Side-chain replacements in a nanobody against acyl carrier protein

The target is acyl carrier protein from Alphaproteobacteria: MSCNCIIEFNAAAYIRDRLCATVKHCLGIRVSEVKLGHRLIEDLHCDSIDHVEIAMAIEDRFGIAITDDEAARCSTVADYADLIGDKLKAAFPAAGGAQCAAS

The starting nanobody, numbered sequentially rather than by an antibody scheme: QVQLQESGGGLVQAGGSLRLSCAASGSGFRILAMGWYRQAPGKEREFVAGITSGGLTLYADSVKGRFTISRDNDTVYLQMNSLKPEDTAVYYCAAYVADPETGIPVGHYWGQGTQVTVSS

Modelled complex:
């Protein structure tokens, strides 16, 4: 387990809630709820236009940059949560001092 | 180039408060995120708090509930309440920037730091 996880641990629930709300907002009444385990195509029925809109909304909501290639590799909402976490770690590099909680 | 100027540091008794400011200036960059780091003598620099252009805030566990980060345009603030002697450090402002044309991250810029000293 990486000892950089304090940012990931403290942010994980916040990222999940903010991300799921963002995707729910993009899809509106077409879905009842968005969860990390949902697959964008199979569970949420996103087409290519929906996916572009979702990626742009995530960029705006989190203040990050997502390339087309990065977006194309996200099949589930959880894949986006992981991508967001990676982008936030790049924005706020850990320099030690925070401790990971034992799992 | 982005230039960062911290202010607001000083000497304060334990239990007291300080407010740090960091103004970003320069040309040709879009700021994706700003944050505060600190370094005590003989220790590694550590993350304190950060805020993204989207308004997401992050805190180190050691300061959560006592420190509040906020941002107004290209100025970031750190309100530090209930200060403890272990908060004594040089505090550095950092900005994570992107190319305004492409949006691709360029890297981090750092201030020169401001001393915070908390006496018992």
């Amino acid at each position: 387990m990486s000892c950089n996880c304090i940012i990931e641990f403290n942010a994980a629930a916040y990222i999940r809630d903010r991300l799921c709300a963002t995707v729910k907002h993009c899809l509106g009444i077409r879905v009842s709820e968005v969860k990390l385990g949902h697959r964008l195509i199979e569970d949420l029925h996103c087409d290519s236009i929906d996916h572009v809109e979702i990626a742009m909304a995530i960029e705006d909501r989190f203040g990050i940059a997502i390339t087309d290639d990065e977006a194309a590799r996200c099949s589930t909402v959880a894949d986006y949560a992981d991508l967001i976490g990676d982008k936030l770690k790049a924005a706020f590099p850990a320099a030690g001092g925070a401790q990971c909680a034992a799992s | 180039q982005v230039q960062l100027q911290e202010s607001g540091g000083g000497l304060v008794q334990a239990g007291g408060s300080l407010r740090l400011s960091c103004a970003a200036s320069g040309s040709g960059f879009r700021i994706l995120a700003m944050g505060w780091y600190r370094q005590a003598p003989g220790k590694e620099r550590e993350f304190v708090a950060g805020i993204t252009s989207g308004g997401l805030t992050l805190y180190a566990d050691s300061v959560k509930g006592r420190f509040t980060i906020s941002r107004d345009n290209d100025t970031v603030y750190l309100q530090m309440n209930s200060l403890k002697p272990e908060d004594t450090a040089v505090y550095y402002c950092a900005a994570y920037v992107a190319d305004p044309e492409t949006g691709i991250p360029v890297g981090h810029y750092w201030g020169q730091g401001t001393q915070v000293t908390v006496s018992s």

All structures and changes in binding described here are computed predictions, unconfirmed by measurement.

1. Problem: Binder Leu56, in CDR2, rests against target Tyr14, Arg18 and Leu88. Is the Leu56Ile candidate expected to keep, gain or lose binding? Solution: It is expected to gain, and becomes the parent, the best design so far, on which further replacements are made. Ile56 contacts target Arg18 and Phe62. Its earlier branching may suit this surface in the present setting, though the contacts show no clear reason for a gain.

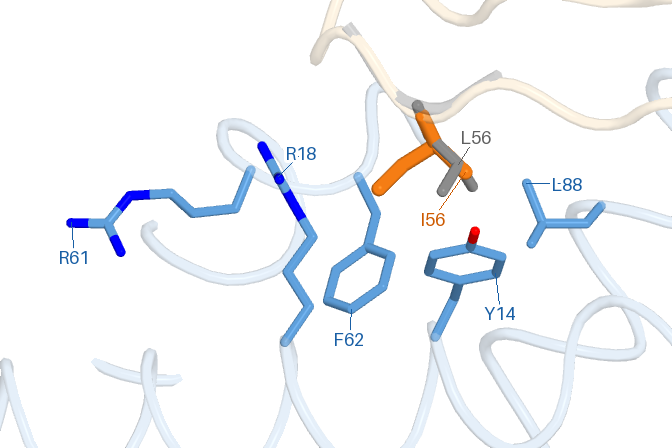
Leu56Ile, with the old side chain gray, the new one orange, and target Tyr14, Arg18, Arg61, Phe62 and Leu88 blue. Each close-up shows one of several predicted models, with close polar atoms joined by dashes; the text goes by what most predictions agree on, which may be fewer bonds.

2. Problem: Binder His108, in CDR3, hydrogen-bonds to the backbone of target Ala90 and Ala91 and lies against Ala91 and Pro93. Would His108Leu make the binder better? Solution: Probably not; it looks far worse, and the parent stays. The pose shifts, and Leu108 retains only the contact with target Pro93. Leucine's side chain cannot form hydrogen bonds, which likely explains the loss.

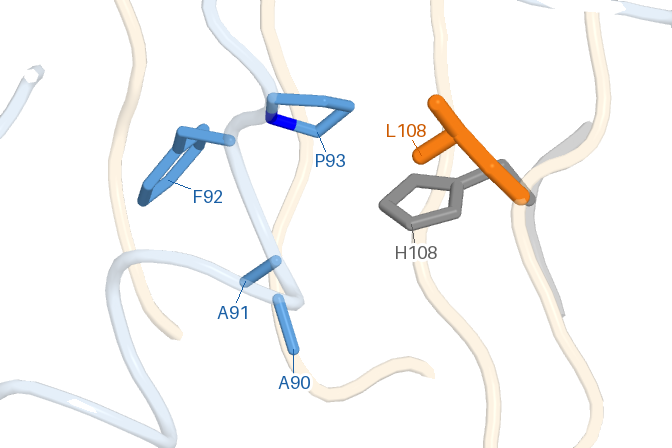
His108Leu beside target Ala90, Ala91, Phe92 and Pro93.

3. Problem: Binder Gly54, in CDR2, only grazes target Asp60, Arg61, Phe62 and Gly63. Does Gly54Arg improve predicted binding? Solution: No, it makes it far worse, so glycine stays. Arg54 presses against that stretch and hydrogen-bonds to the target's Asp60 backbone, but binder Thr52 loses its bond to the target's Phe62 backbone. A side chain here seems to disturb its neighbours, despite making contacts of its own.

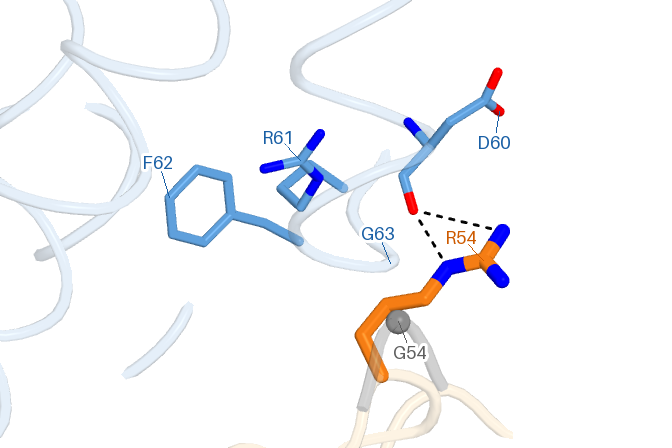
Gly54Arg beside target Asp60, Arg61, Phe62 and Gly63.

4. Problem: Binder Ile56 contacts target Arg18 and Phe62, while Gly103, in CDR3, brushes target Ala65. Is Ile56Thr + Gly103Pro predicted to strengthen or weaken binding? Solution: It is predicted to weaken it greatly, and neither replacement is kept. Thr56 contacts only target Tyr14, and Pro103 still just brushes target Ala65. Lost hydrophobic packing or a stiffened loop could be responsible; the pair does not separate them.

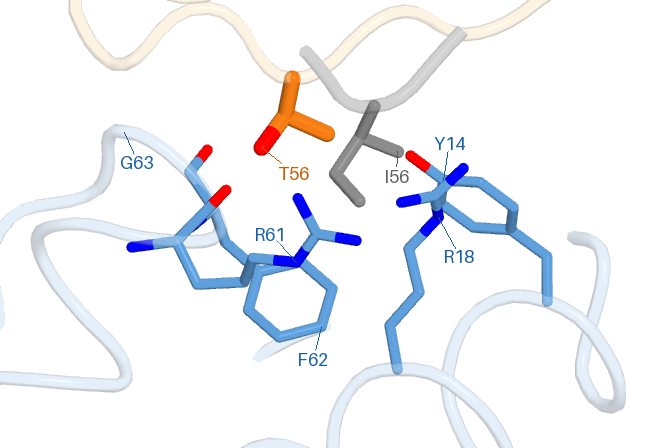
Ile56Thr among target Tyr14, Arg18, Arg61, Phe62 and Gly63.

5. Problem: Binder Tyr96, in CDR3, leans on target Ala90 and Ala91, whose backbone accepts hydrogen bonds from binder His108. How does Tyr96His + His108Glu compare with the parent? Solution: It probably falls far short, and is dropped. No reliable bound arrangement emerges, so new contacts cannot be assigned. Glutamate ordinarily cannot donate a hydrogen bond to backbone carbonyls, though the smaller ring at 96 may also contribute.

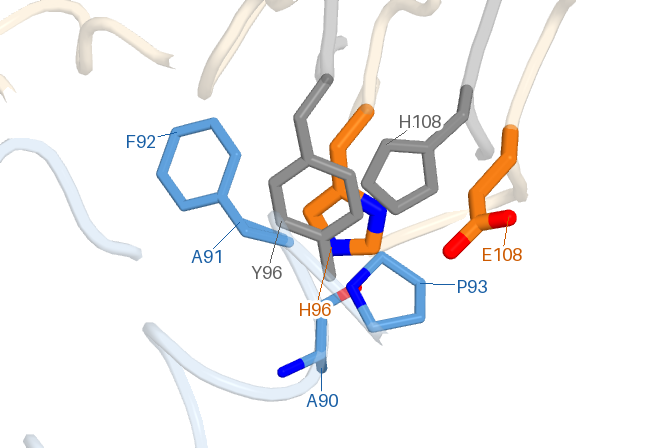
Tyr96His + His108Glu beside target Ala90, Ala91, Phe92 and Pro93.

6. Problem: Binder Gly103 scarcely reaches target Ala65. Does Gly103Tyr reduce predicted affinity? Solution: Yes, it reduces it, and the parent stands. The pose moves, yet Tyr103 makes only the same glancing contact. The ring presumably adds bulk and restricts the loop without finding a surface to cover.

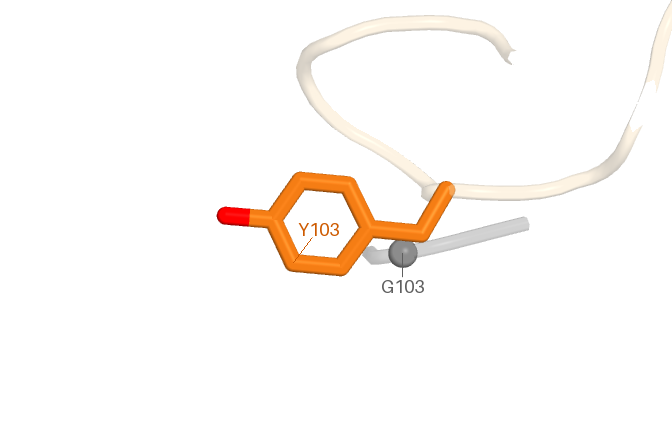
Gly103Tyr, with no target residue close enough to draw.

7. Problem: Binder Gly55, in CDR2, has no persistent target contact. Should we expect Gly55Asp to keep, gain or lose binding? Solution: A gain is predicted, and this candidate becomes the parent. Asp55 has no persistent contact either, but binder Leu32 now meets target Ala65, and binder Thr52 meets target Gly63. The benefit appears indirect, perhaps through a better-settled CDR2 loop.

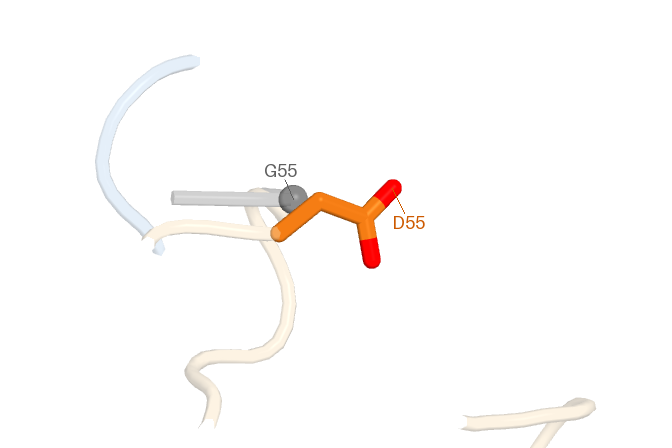
Gly55Asp, with no target residue within drawing range.

8. Problem: The backbone of binder Gly54 hydrogen-bonds to target Arg18 in this parent. Would Gly54Asn make the binder better? Solution: Probably not; it looks far worse and is discarded. Asn54 bonds to the backbone of target Asp60 and Arg61, but the pose shifts. Binder Thr52 loses target Phe62 and Gly63, and binder Leu32 loses target Ala65. As with arginine, this suggests that the loop needs glycine's small size or backbone freedom.

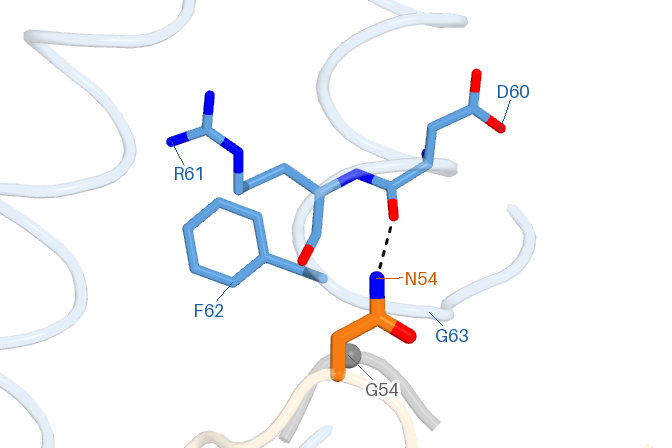
Gly54Asn beside target Asp60, Arg61, Phe62 and Gly63.

9. Problem: Binder His108 now bonds to the target's Ala91 backbone and rests on its Pro93. Does His108Gly improve predicted binding? Solution: No, it makes it far worse, so histidine stays. The candidate has no dependable pose. Glycine removes both the ring and its hydrogen-bond donor, and since leucine also fares badly, bulk alone is probably insufficient here.

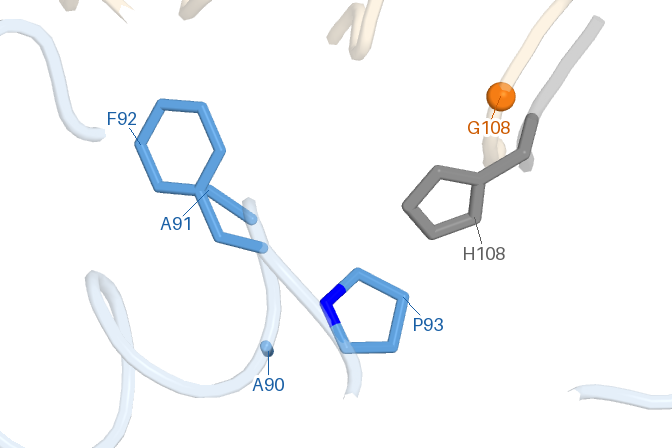
His108Gly beside target Ala90, Ala91, Phe92 and Pro93.

10. Problem: Binder Leu58, in CDR2, contacts target Ile7 and Phe92, while binder Gly103 grazes target Ala65. Is Leu58Phe + Gly103Lys predicted to strengthen or weaken binding? Solution: It is predicted to strengthen it, and both replacements enter the parent. In a shifted pose, Phe58 lies against target Leu88 and Phe92, while Lys103 forms a salt bridge with target Glu59 and a hydrogen bond to the target's Ile66 backbone. Binder Leu32 also reaches target Ile64. Aromatic packing and charge pairing are both plausible benefits, but neither can be credited separately.

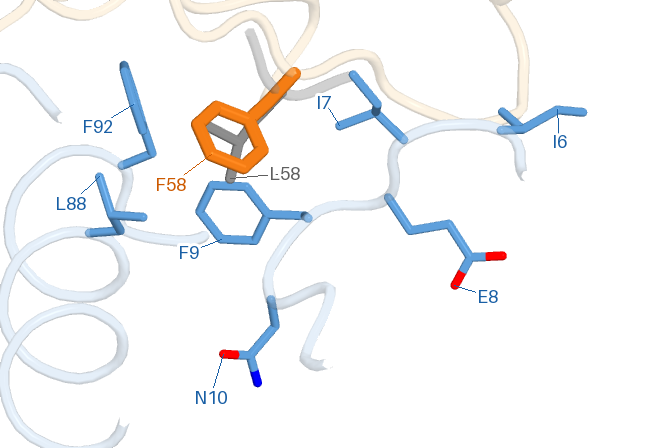
Leu58Phe among target residues including Ile7, Phe9, Leu88 and Phe92.

11. Problem: Binder Tyr59, in CDR2, makes no lasting target contact. How does Tyr59Lys compare with the parent? Solution: It probably matches the parent, which stays. Lys59 finds no lasting partner either, although binder Phe58 picks up target Ile7. The side chain at 59 seems to contribute little to the interface.

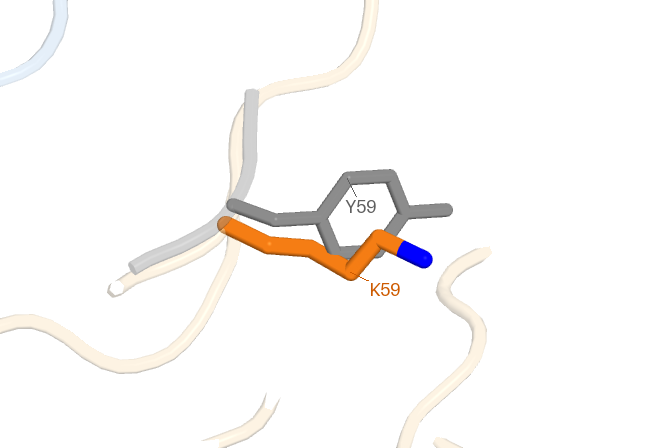
Tyr59Lys, with no target residue near enough to show.

12. Problem: Neither binder Tyr59 nor Pro100, in CDR3, steadily touches the target. Does Tyr59Lys + Pro100Ile reduce predicted affinity? Solution: No, it leaves it about as it is, and the parent is retained. Lys59 makes a backbone-to-backbone hydrogen bond with target Gln99, while Ile100 remains unengaged. That bond lies near the target's chain end, where flexibility may limit its worth.

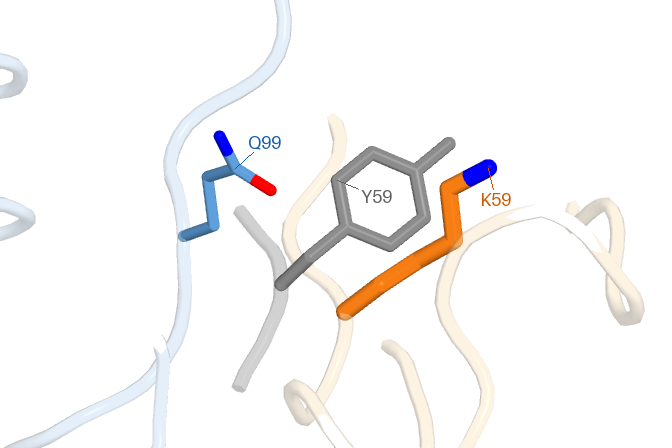
Tyr59Lys beside target Gln99.

13. Problem: Binder Pro105, in CDR3, lacks a regular target partner, as does binder Tyr59. Is Tyr59Lys + Pro105Asn expected to keep, gain or lose binding? Solution: It is expected to keep it, without displacing the parent. Lys59 merely brushes target Gln99, and Asn105 finds no regular partner. Both positions probably tolerate change because the interface depends little on them.

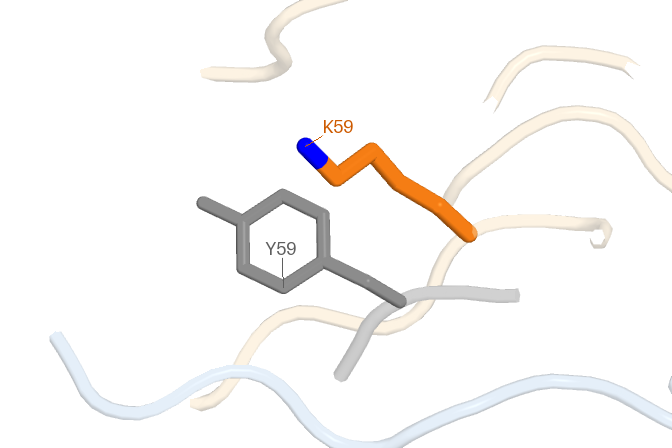
Tyr59Lys, with no target residue within drawing range.

14. Problem: Binder Val106, in CDR3, has no sustained contact with the target. Would Val106Gly make the binder better? Solution: Probably not; it looks unchanged, and valine stays. Gly106 is likewise unengaged, and added packing between binder Lys103 and target Ile66 brings no evident benefit. This side chain appears dispensable for the modelled interface.

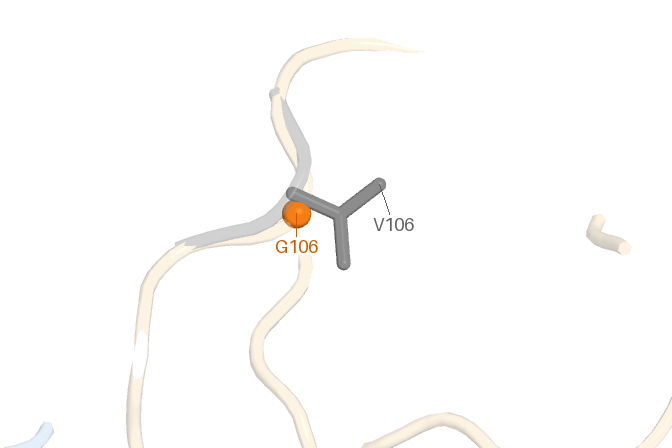
Val106Gly, with no target residue close enough to draw.

15. Problem: Binder Gly50, in CDR2, lightly touches target Phe92. Does Gly50Glu improve predicted binding? Solution: No, it makes it far worse, and the parent stands. No trustworthy pose emerges. Glycine probably leaves room for the target's Phe92 ring, whereas glutamate would crowd that space and bury a charge in hydrophobic surroundings.

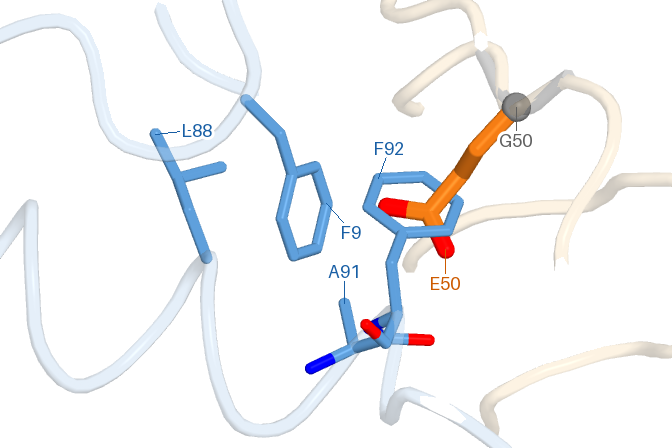
Gly50Glu laid onto the parent's pose, with target Phe9, Leu88, Ala91 and Phe92.

16. Problem: Binder Thr52, in CDR2, hydrogen-bonds to the target's Phe62 backbone and contacts its Gly63 and Phe92. Is Thr52Asn predicted to strengthen or weaken binding? Solution: It is predicted to weaken it, so threonine stays. Asn52 keeps the bond and the Gly63 contact but loses target Phe92. Binder Ser53 gains a bond to the target's Gly63 backbone, yet binder Gly54 and Ile56 lose target Arg18, and binder Leu32 loses target Ile64. Threonine likely fits because it combines a hydroxyl for bonding with a methyl for packing.

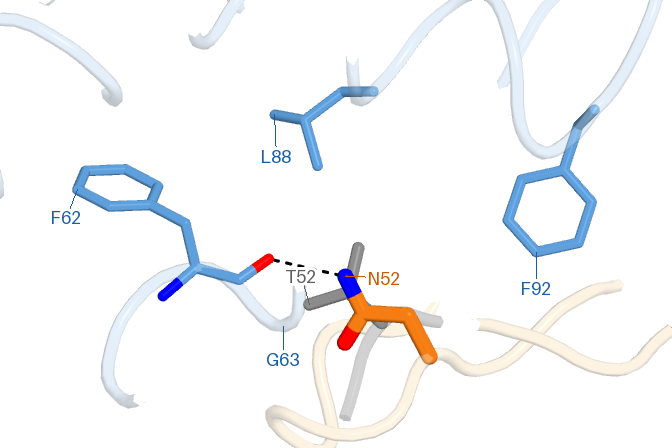
Thr52Asn among target Phe62, Gly63, Leu88 and Phe92.

17. Problem: Binder Leu32, in CDR1, covers target Ile64 and Ala65, while Ile51, in CDR2, skims target Phe92. How does Leu32Asp + Ile51Leu compare with the parent? Solution: It probably does far worse, and is dropped. Asp32 only grazes target Gly63 and Ala65, while Leu51 still skims target Phe92. Trading hydrophobic packing for a charge is a plausible cause, although an effect of Leu51 cannot be excluded.

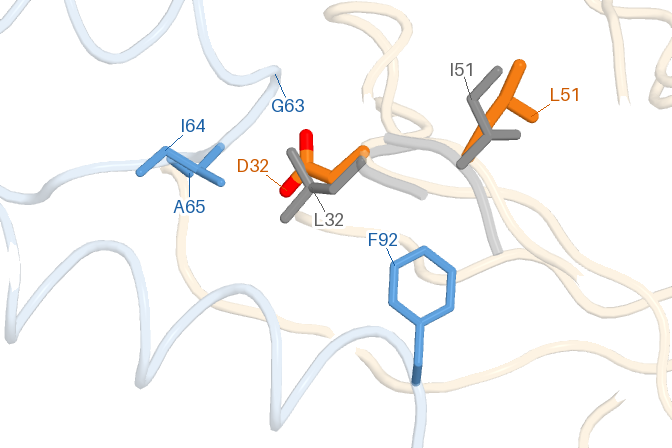
Leu32Asp + Ile51Leu with target Gly63, Ile64, Ala65 and Phe92.

18. Problem: Binder Ile56 now sits against target Tyr14, Arg18 and Phe62. Does Ile56Leu reduce predicted affinity? Solution: No, it leaves it about the same, and the parent keeps isoleucine. Leu56 reaches the same target residues. Isoleucine's earlier advantage thus seems to depend on context, with either isomer fitting the present pose.

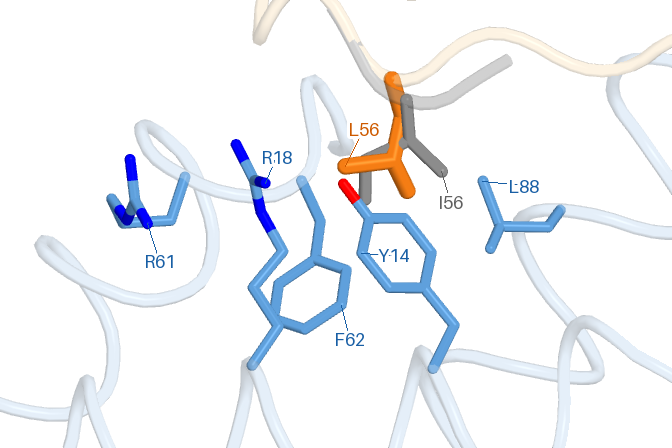
Ile56Leu among target Tyr14, Arg18, Arg61, Phe62 and Leu88.

19. Problem: Binder Tyr96 rests on target Ala90 and Ala91. Is Tyr96Ile expected to keep, gain or lose binding? Solution: A large loss is expected, so tyrosine stays. Ile96 contacts target Ala91 and Phe92 instead, and binder Thr52 loses its contact with that phenylalanine. A broad ring probably covers this helix end better than a short, branched side chain.

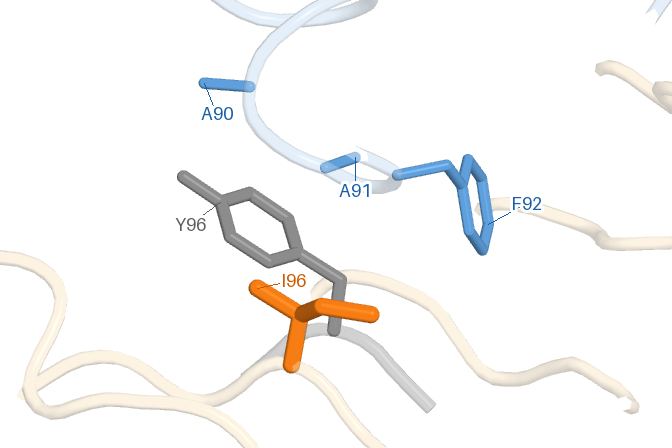
Tyr96Ile beside target Ala90, Ala91 and Phe92.

The best design overall carries Gly55Asp + Leu56Ile + Leu58Phe + Gly103Lys. It is predicted to be far better than the starting nanobody, and its interface is modelled with confidence.

Its sequence: QVQLQESGGGLVQAGGSLRLSCAASGSGFRILAMGWYRQAPGKEREFVAGITSGDITFYADSVKGRFTISRDNDTVYLQMNSLKPEDTAVYYCAAYVADPETKIPVGHYWGQGTQVTVSS

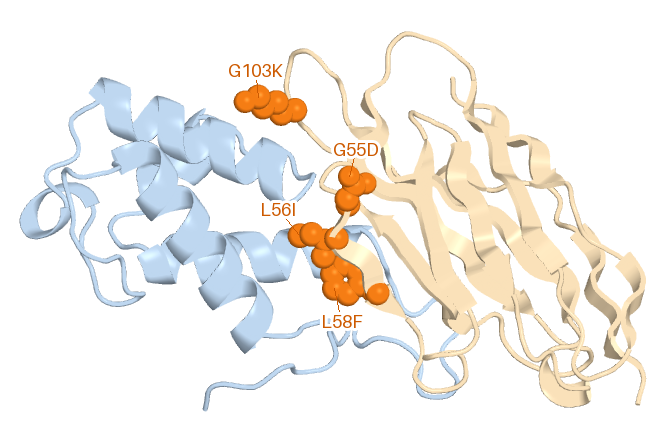
The whole final complex, with the target pale blue, the binder pale orange and the side chains that differ from the start as orange spheres.

What, then, does this target want from a binder? The predictions favor a hydrophobic enclosure for target Phe92, built from binder Ala33, Phe47, Thr52 and Phe58, with Gly50 apparently leaving room. They favor hydrogen-bond donors facing the target's backbone: binder Thr52 to target Phe62 and binder His108 to target Ala91, accompanied by the untested bond from binder Tyr37 to target Pro93.

Around that core, they favor binder Tyr96 over target Ala90 and Ala91, and isoleucine or leucine at binder position 56 against target Tyr14, Arg18 and Phe62. Binder Leu32 on target Ile64 and Ala65 and binder Lys103 opposite target Glu59 also look suitable, though their support, like that for Phe58, comes from paired replacements. Binder Asp55 seems to help indirectly.

Within the binder, the predictions argue against adding side chains at Gly50 or Gly54, replacing Thr52, Tyr96 or His108, or placing tyrosine at 103. The replacements tried at 59, 100, 105 and 106 make little predicted difference.